# Design review: a minibinder against an Enterobacterales toxin

The target was a toxin from Enterobacterales, possibly represented here by a single domain. Its binding site combined a helical surface with neighbouring strands and loops, and offered a hydrophobic patch bordered by charged and polar side chains.

Target sequence: MYKLSGKAVEDFRGIYDYTLGKFGEEQADRYTDSLGIFLDTLSQMPEIGQDYDAIPEVKKIAFRFHTVYYVIRVDDILIARILHQLMEPRRHW

The starting design was a helical minibinder of 66 residues: NEEESEGSPEQRRLARMLEMIAEVAWVAKKEGLSFDEALDKFAGDPRVRPFIGDPEFRRAVRVLLR

Modelled complex:
């Protein structure tokens, strides 16, 4: 099971809106639906992510053009941010 | 330990596998494919082929498609 932080909810919505405007509804639906499936699957094996050196206990993992930043909790994972791979993560935290 | 930002070879493989699970499951749900039909559709896809025989990949897709 995964949960989105408030900022990650905004990130997810922004990904949909950007993709919708740039590539249309089919691509926006495909990308964000696939991302949701990815996050659900990740929650079942969260240890596979790489440690994010800038913030203790945060892990990161790539999904296509984005990097997912998350924290492992007792009963779930918390998705902290979902940022485009070309963005400087420290500027957007 | 300069390579931690990219992850170990195994970590990169697992991330790729999760991406392909999501791709296969998404396409199968959209097209109404069974588990076997989904695997047949992707059998020749070079992105999926490294994982199509992997028990964890197959189990994850099967669960997602029921």

All structures and effects on binding described here were computed, and none has been tested by experiment. Each variant was compared with the template, meaning the best design at that point.

## 1. Tryptophan 26 to arginine

Trp26, in the binder's first helix, lay against target Arg30 and Asp33. With arginine there, the design ranked far lower and had no reliable bound position. Arginine might have paired with Asp33, but it probably gave up the ring's broad contact while bringing positive charge close to Arg30.

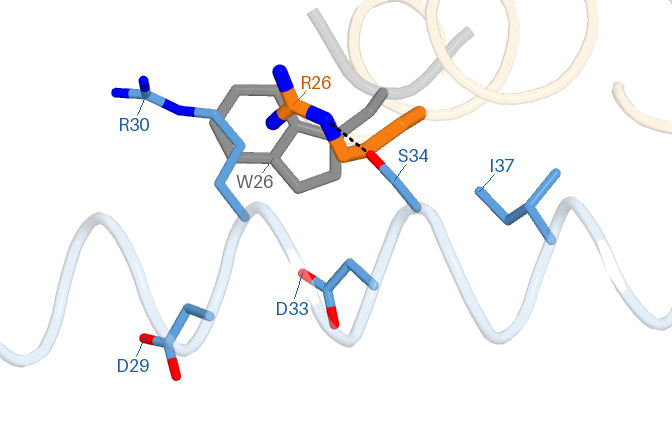
Tryptophan 26 to arginine near target Arg30, Asp33 and Ile37, with the old side chain gray, the new one orange and target residues blue. Each close-up shows one of several predicted models, with close polar atoms joined by dashes; a bond that most other predictions lack is treated as absent in the text.

## 2. Alanine 22 to glycine

In the same helix, binder Ala22 nestled against target Ser34, Ile37 and Phe38. Changing it to glycine made the modelled interaction much weaker, and the binder's placement became uncertain. Removing the methyl group likely left a gap, and glycine's flexibility also tends to destabilize helices.

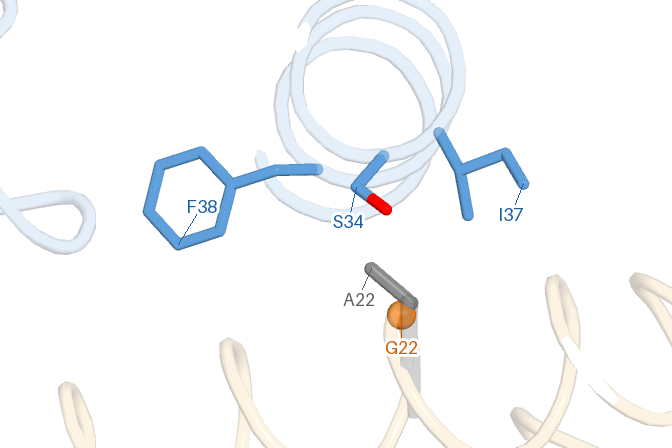
Alanine 22 to glycine beside target Ser34, Ile37 and Phe38.

## 3. Glutamine 11 to proline

Binder Gln11, early in the first helix, hydrogen-bonded to the backbone of target Gly49. The proline variant ranked far worse, with no dependable binding arrangement. Proline cannot donate that bond and may also have distorted the helix.

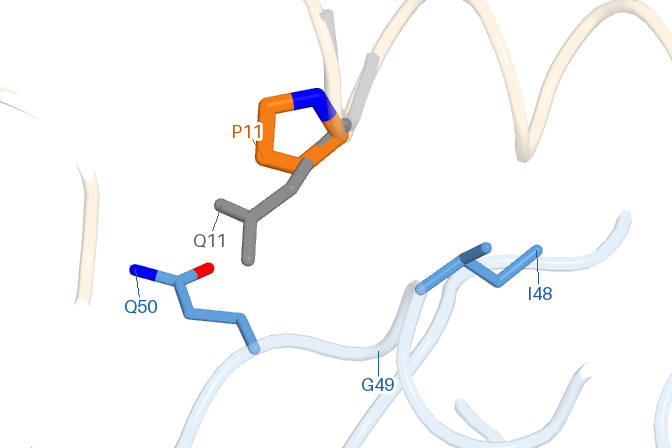
Glutamine 11 to proline near target Ile48, Gly49 and Gln50.

## 4. Lysine 30 to glycine

Lys30, in the binder's first helix, had no lasting contact with the target. Glycine here ranked much lower, and the complex could not be modelled with confidence. No lost contact explained this, though a less stable helix was a plausible cause.

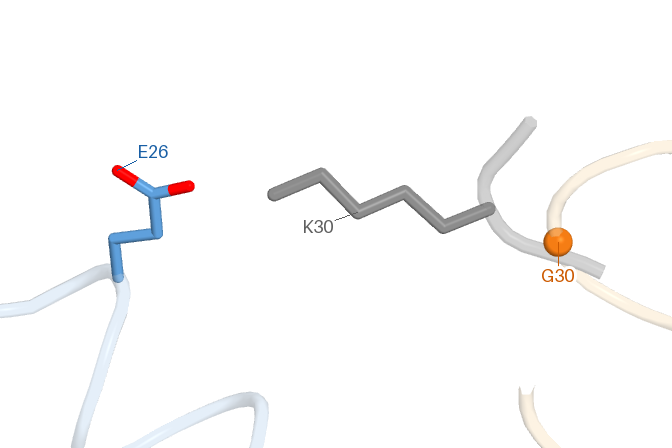
Lysine 30 to glycine, shown with target Glu26.

## 5. Glutamate 23 to glutamine

Glu23 of the binder's first helix formed a salt bridge with target Arg30. The modelled interaction became far weaker with glutamine, leaving the binding mode unresolved. Glutamine is similar in size but neutral, which suggested that the negative charge mattered.

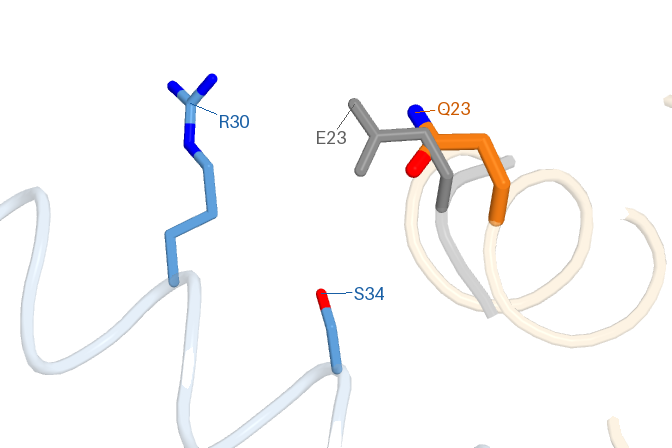
Glutamate 23 to glutamine near target Arg30 and Ser34.

## 6. Glutamate 4 to valine

In the binder's N-terminal loop, Glu4 made a backbone hydrogen bond with target Gln50 and sat near the similarly charged target Asp53. The valine variant ranked higher and became the template. Val4 made no steady target contact, and binder Leu18 lost its contact with target Met45. Relief of repulsion from Asp53 may have outweighed these losses.

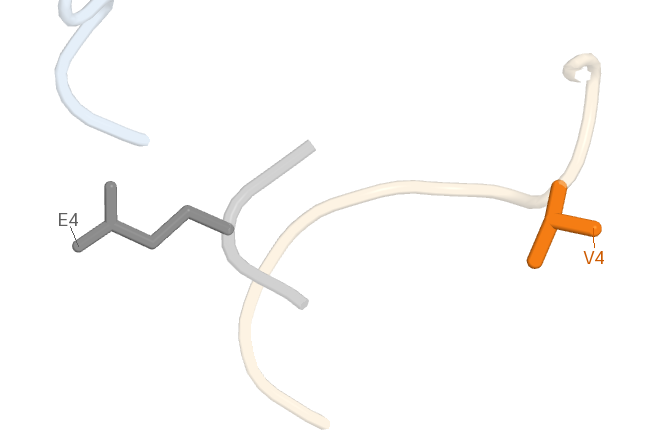
Glutamate 4 to valine, with the old binder laid onto the new pose and no target residue close enough to draw.

## 7. Glutamate 56 to arginine

Binder Glu56, in the third helix, only grazed target Met45. Arginine at this position ranked far worse. It still brushed Met45, but binder Gly7, Ala22 and Ala25 lost their respective contacts with target Gln50, Ser34 and Ile37. The charge reversal may have shifted the binder, although the local contact did not show how.

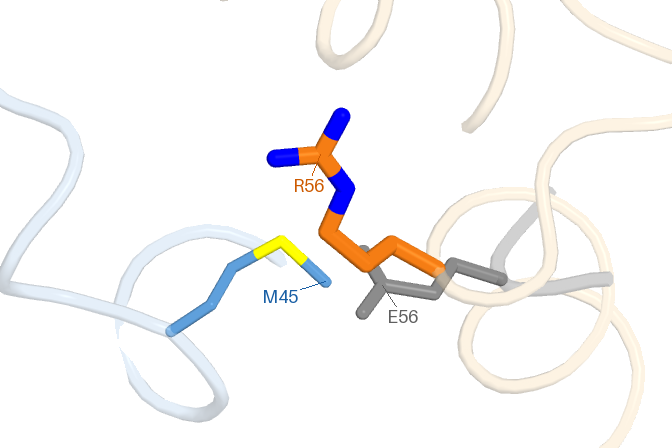
Glutamate 56 to arginine beside target Met45.

## 8. Leucine 14 to arginine

Leu14 in the binder's first helix rested on target Ile48. Substituting arginine greatly weakened the modelled interaction, and no convincing complex emerged. A charged group was probably a poor partner for this hydrophobic side chain, being costly to remove from water.

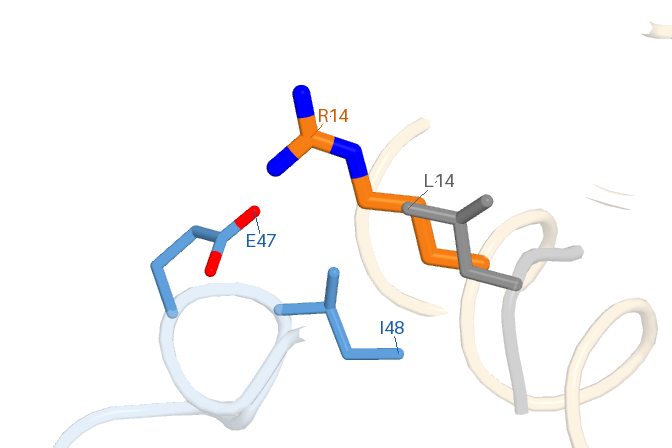
Leucine 14 to arginine near target Glu47 and Ile48.

## 9. Tryptophan 26 to arginine

In the Val4 template, binder Trp26 touched target Ile37 as well as Arg30 and Asp33. Arginine again ranked far lower, with an uncertain bound position. The repeat supported the idea that this spot suited a broad aromatic ring better than a flexible, positive side chain.

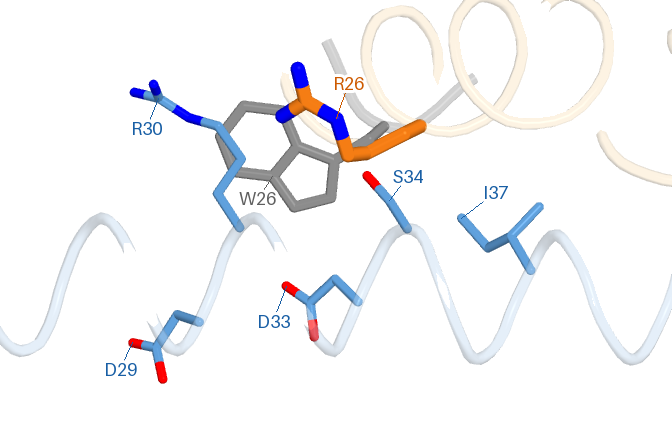
Tryptophan 26 to arginine with target Asp29, Arg30, Asp33, Ser34 and Ile37.

## 10. Alanine 22 to isoleucine

Binder Ala22 still sat against target Ser34, Ile37 and Phe38. The isoleucine variant ranked much worse and could not be placed reliably. Its branched side chain probably crowded the helices. Taken with glycine, this suggested a space with room for a methyl group and little more.

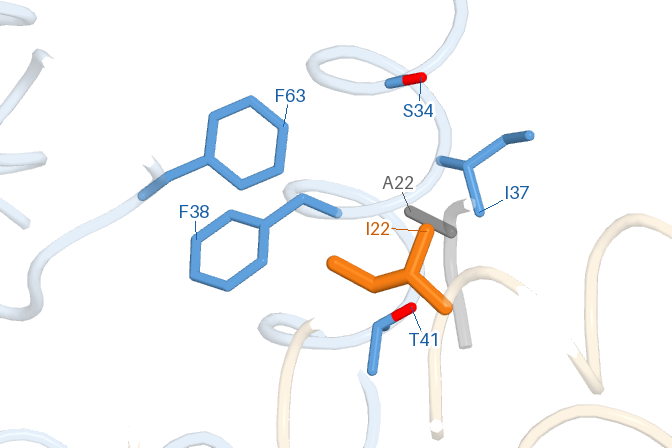
Alanine 22 to isoleucine among target Ser34, Ile37, Phe38, Thr41 and Phe63.

## 11. Glycine 7 to alanine

Gly7, in the binder's N-terminal loop, made a backbone hydrogen bond with target Gln50. Alanine left the ranking essentially unchanged and was not carried forward. The bond survived, binder Glu6 gained a backbone hydrogen bond with Gln50, and binder Glu19 gained a salt bridge with target Arg64. The loop apparently tolerated a methyl group, but the extra contacts brought no clear predicted benefit.

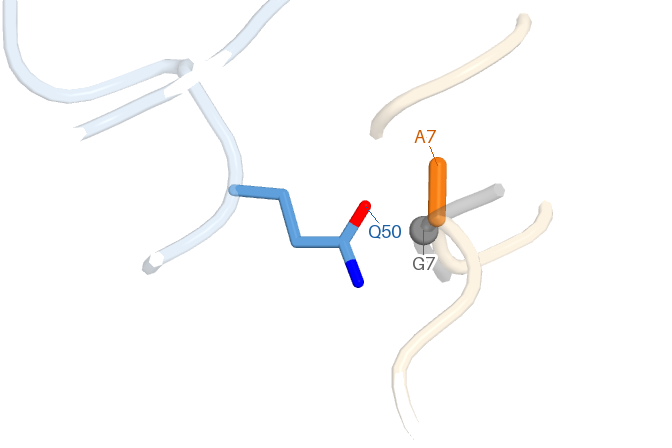
Glycine 7 to alanine beside target Gln50.

## 12. Alanine 22 to phenylalanine

This change put an aromatic ring where binder Ala22 met target Ser34, Ile37 and Phe38. The modelled interaction was far weaker, with no well-defined docking. Although phenylalanine is hydrophobic like much of this patch, it was likely too bulky to let the helices approach.

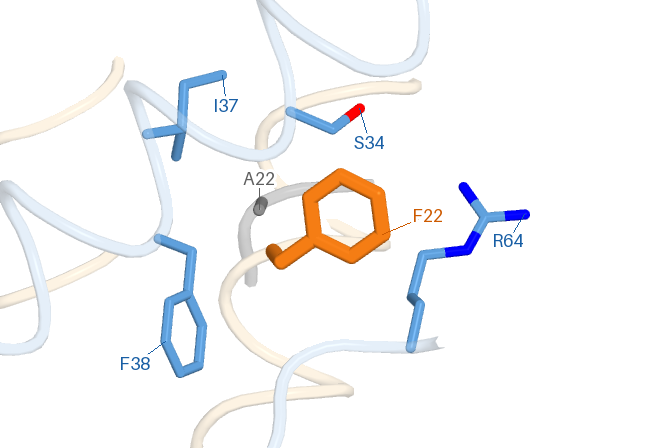
Alanine 22 to phenylalanine near target Ser34, Ile37, Phe38 and Arg64.

## 13. Glutamate 19 to methionine

From the first helix, binder Glu19 lay against target Phe63 and Arg64. Methionine ranked far lower and left the complex in doubt. It could offer nonpolar contact to Phe63, but losing the negative charge beside Arg64 may have cost more.

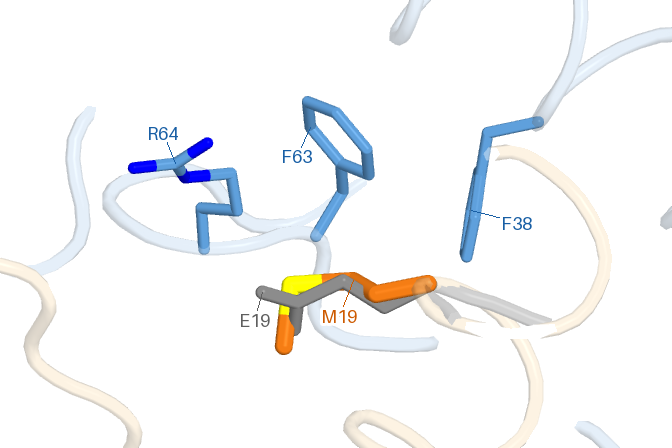
Glutamate 19 to methionine near target Phe38, Phe63 and Arg64.

## 14. Alanine 15 to methionine

Ala15, in the binder's first helix, contacted Ile61 on a target strand. With methionine the design ranked much worse, and its placement was unreliable. The longer side chain probably lacked room between helix and strand.

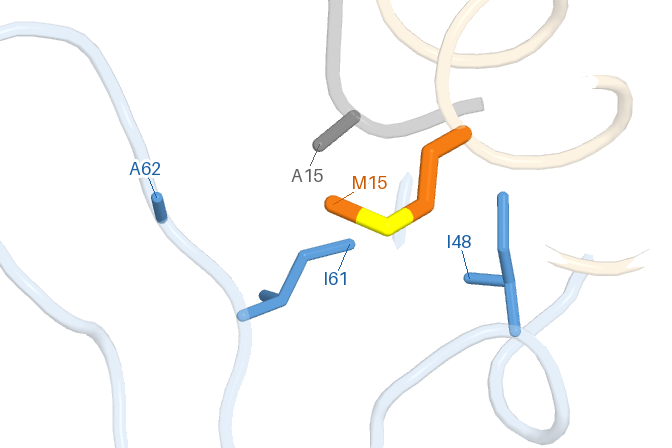
Alanine 15 to methionine beside target Ile48, Ile61 and Ala62.

## 15. Glutamine 11 to tyrosine

Binder Gln11 hydrogen-bonded to the backbone of target Gly49 and leaned on Gln50. The change to tyrosine made the modelled interaction much weaker. Tyr11 touched target Gly49, Gln50 and Ile61 and hydrogen-bonded to the backbone of Ala62. However, the bond to Gly49 disappeared, as did the contacts of binder Gly7 with Gln50 and binder Ala22 with target Ser34. Neither tyrosine nor proline preserved the Gly49 bond, which may therefore have helped to position the helix.

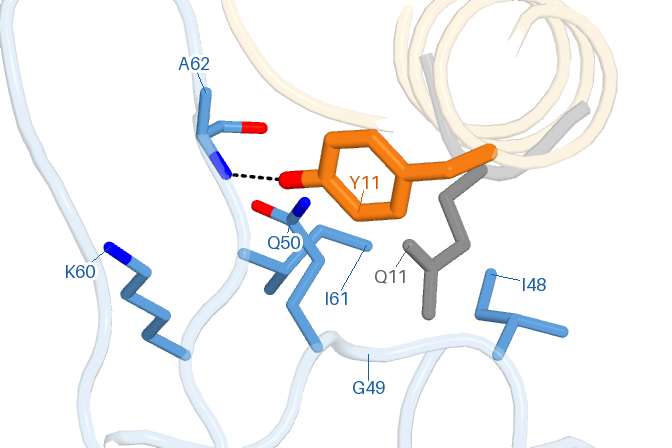
Glutamine 11 to tyrosine near target Gly49, Gln50, Ile61 and Ala62.

## 16. Valine 63 to arginine

Val63, in the binder's third helix, made no sustained contact with the target. The arginine variant ranked far higher and became the template, retaining Val4. Arg63 formed a salt bridge with target Asp40 and lay along Gln44. Its length and charge likely let it reach a polar edge of the site that valine could not use.

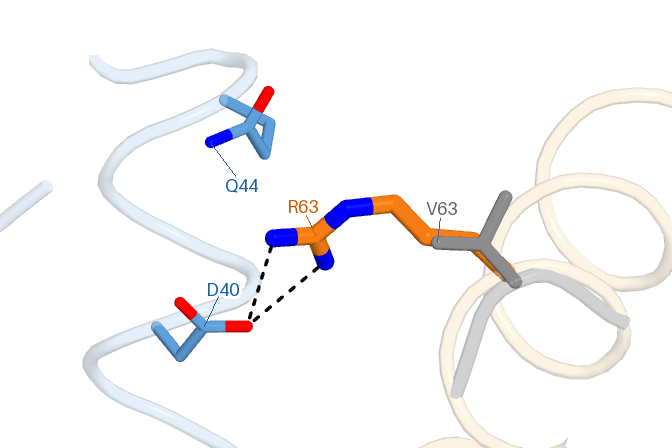
Valine 63 to arginine with target Asp40 and Gln44.

## 17. Alanine 22 to phenylalanine

With Arg63 in the template, binder Ala22 kept its contacts with target Ser34, Ile37 and Phe38. Phenylalanine once more ranked far worse and gave no trustworthy complex. The added salt bridge evidently could not offset the likely crowding.

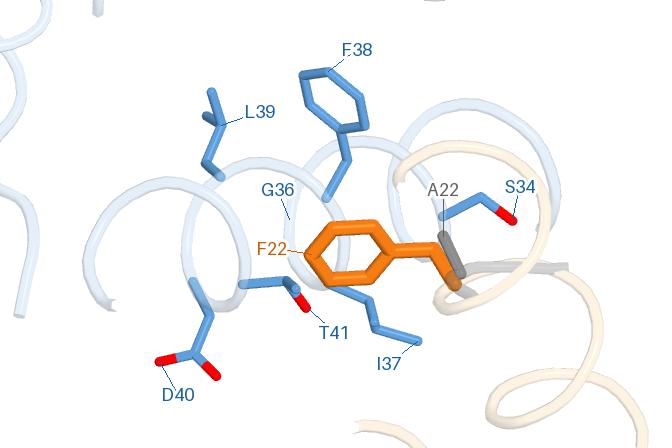
Alanine 22 to phenylalanine, with the variant laid onto the earlier design's pose near target Ser34, Ile37, Phe38 and Thr41.

## 18. Glutamate 3 to leucine

Glu3, in the binder's N-terminal loop, had no consistent target partner. Leucine ranked about level with the template, which was kept. Leu3 just brushed target Leu86, a hydrophobic contact probably too marginal to matter.

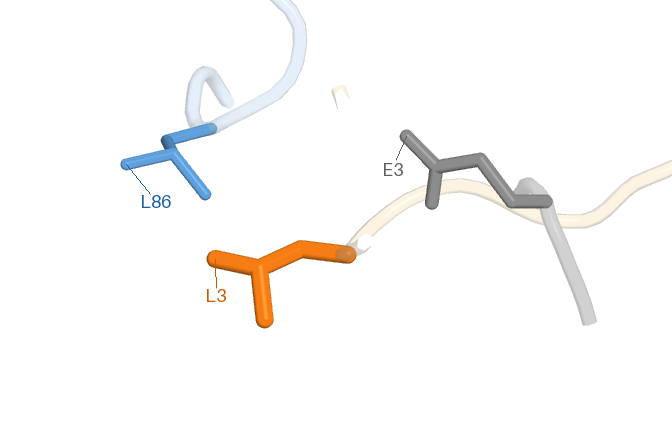
Glutamate 3 to leucine near target Leu86, with the old binder laid onto the new pose.

## 19. Glutamate 23 to proline

Binder Glu23 remained paired with target Arg30 through a salt bridge. Proline sharply weakened the modelled interaction, and the bound arrangement was uncertain. Like glutamine, it removed the negative charge, and it may additionally have kinked the helix.

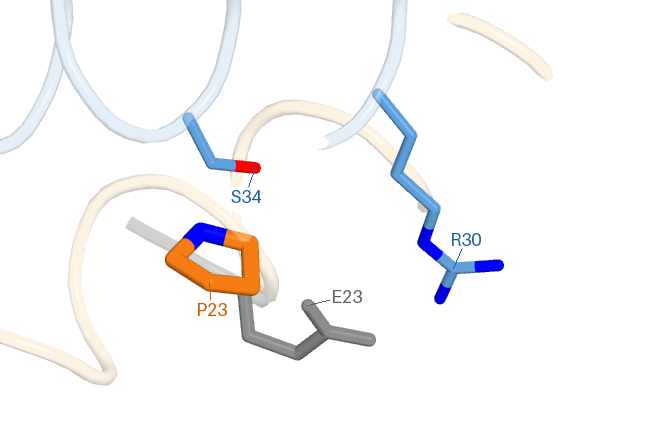
Glutamate 23 to proline, with the variant laid onto the earlier design's pose near target Arg30 and Ser34.

## The resulting design

The best design was variant 16, which carried glutamate 4 to valine and valine 63 to arginine. It ranked far better than the start, and its interface was predicted with confidence.

Final sequence: NEEVSEGSPEQRRLARMLEMIAEVAWVAKKEGLSFDEALDKFAGDPRVRPFIGDPEFRRAVRRLLR

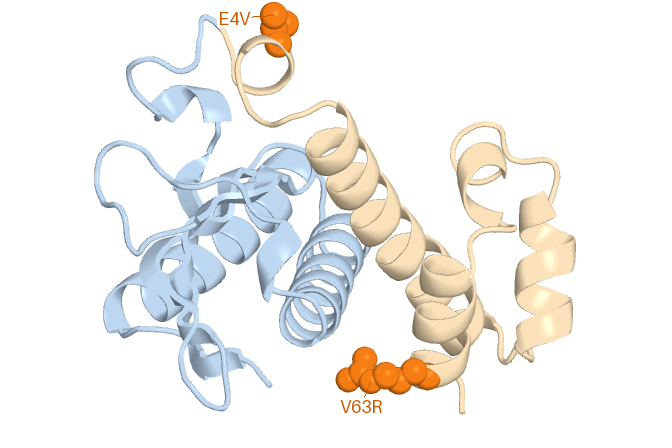
The whole final complex, with the target pale blue, the binder pale orange and side chains that differ from the start as orange spheres.

## What the predictions favored

The binder's first helix carried most of the interface. Binder Leu14 met target Ile48, while Leu18 covered Phe38, Thr41, Leu42 and Ile48. Binder Ile21 touched target Thr41, and Ala25 and Leu64 touched Ile37. These contacts pointed to nonpolar side chains, although only Leu14 among them was varied. The predictions favored alanine at binder positions 15 and 22, and tryptophan at 26, which also hydrogen-bonded to target Asp33 in the final model.

Around that core, they favored complementary polar groups on the binder: Gln11 for the backbone of target Gly49, Glu19 near Arg64, Glu23 for Arg30 and Arg63 for Asp40. The N-terminal loop was more tolerant, and linked binder Glu6 to target Lys60 and Gly7 to Gln50.

The predictions argued against extra bulk at binder positions 11, 15 and 22, arginine at 14, 26 or 56, and loss of the acids at 19 and 23. They also disfavored glycine or proline where tried in the first helix, and an acid at position 4 near target Asp53.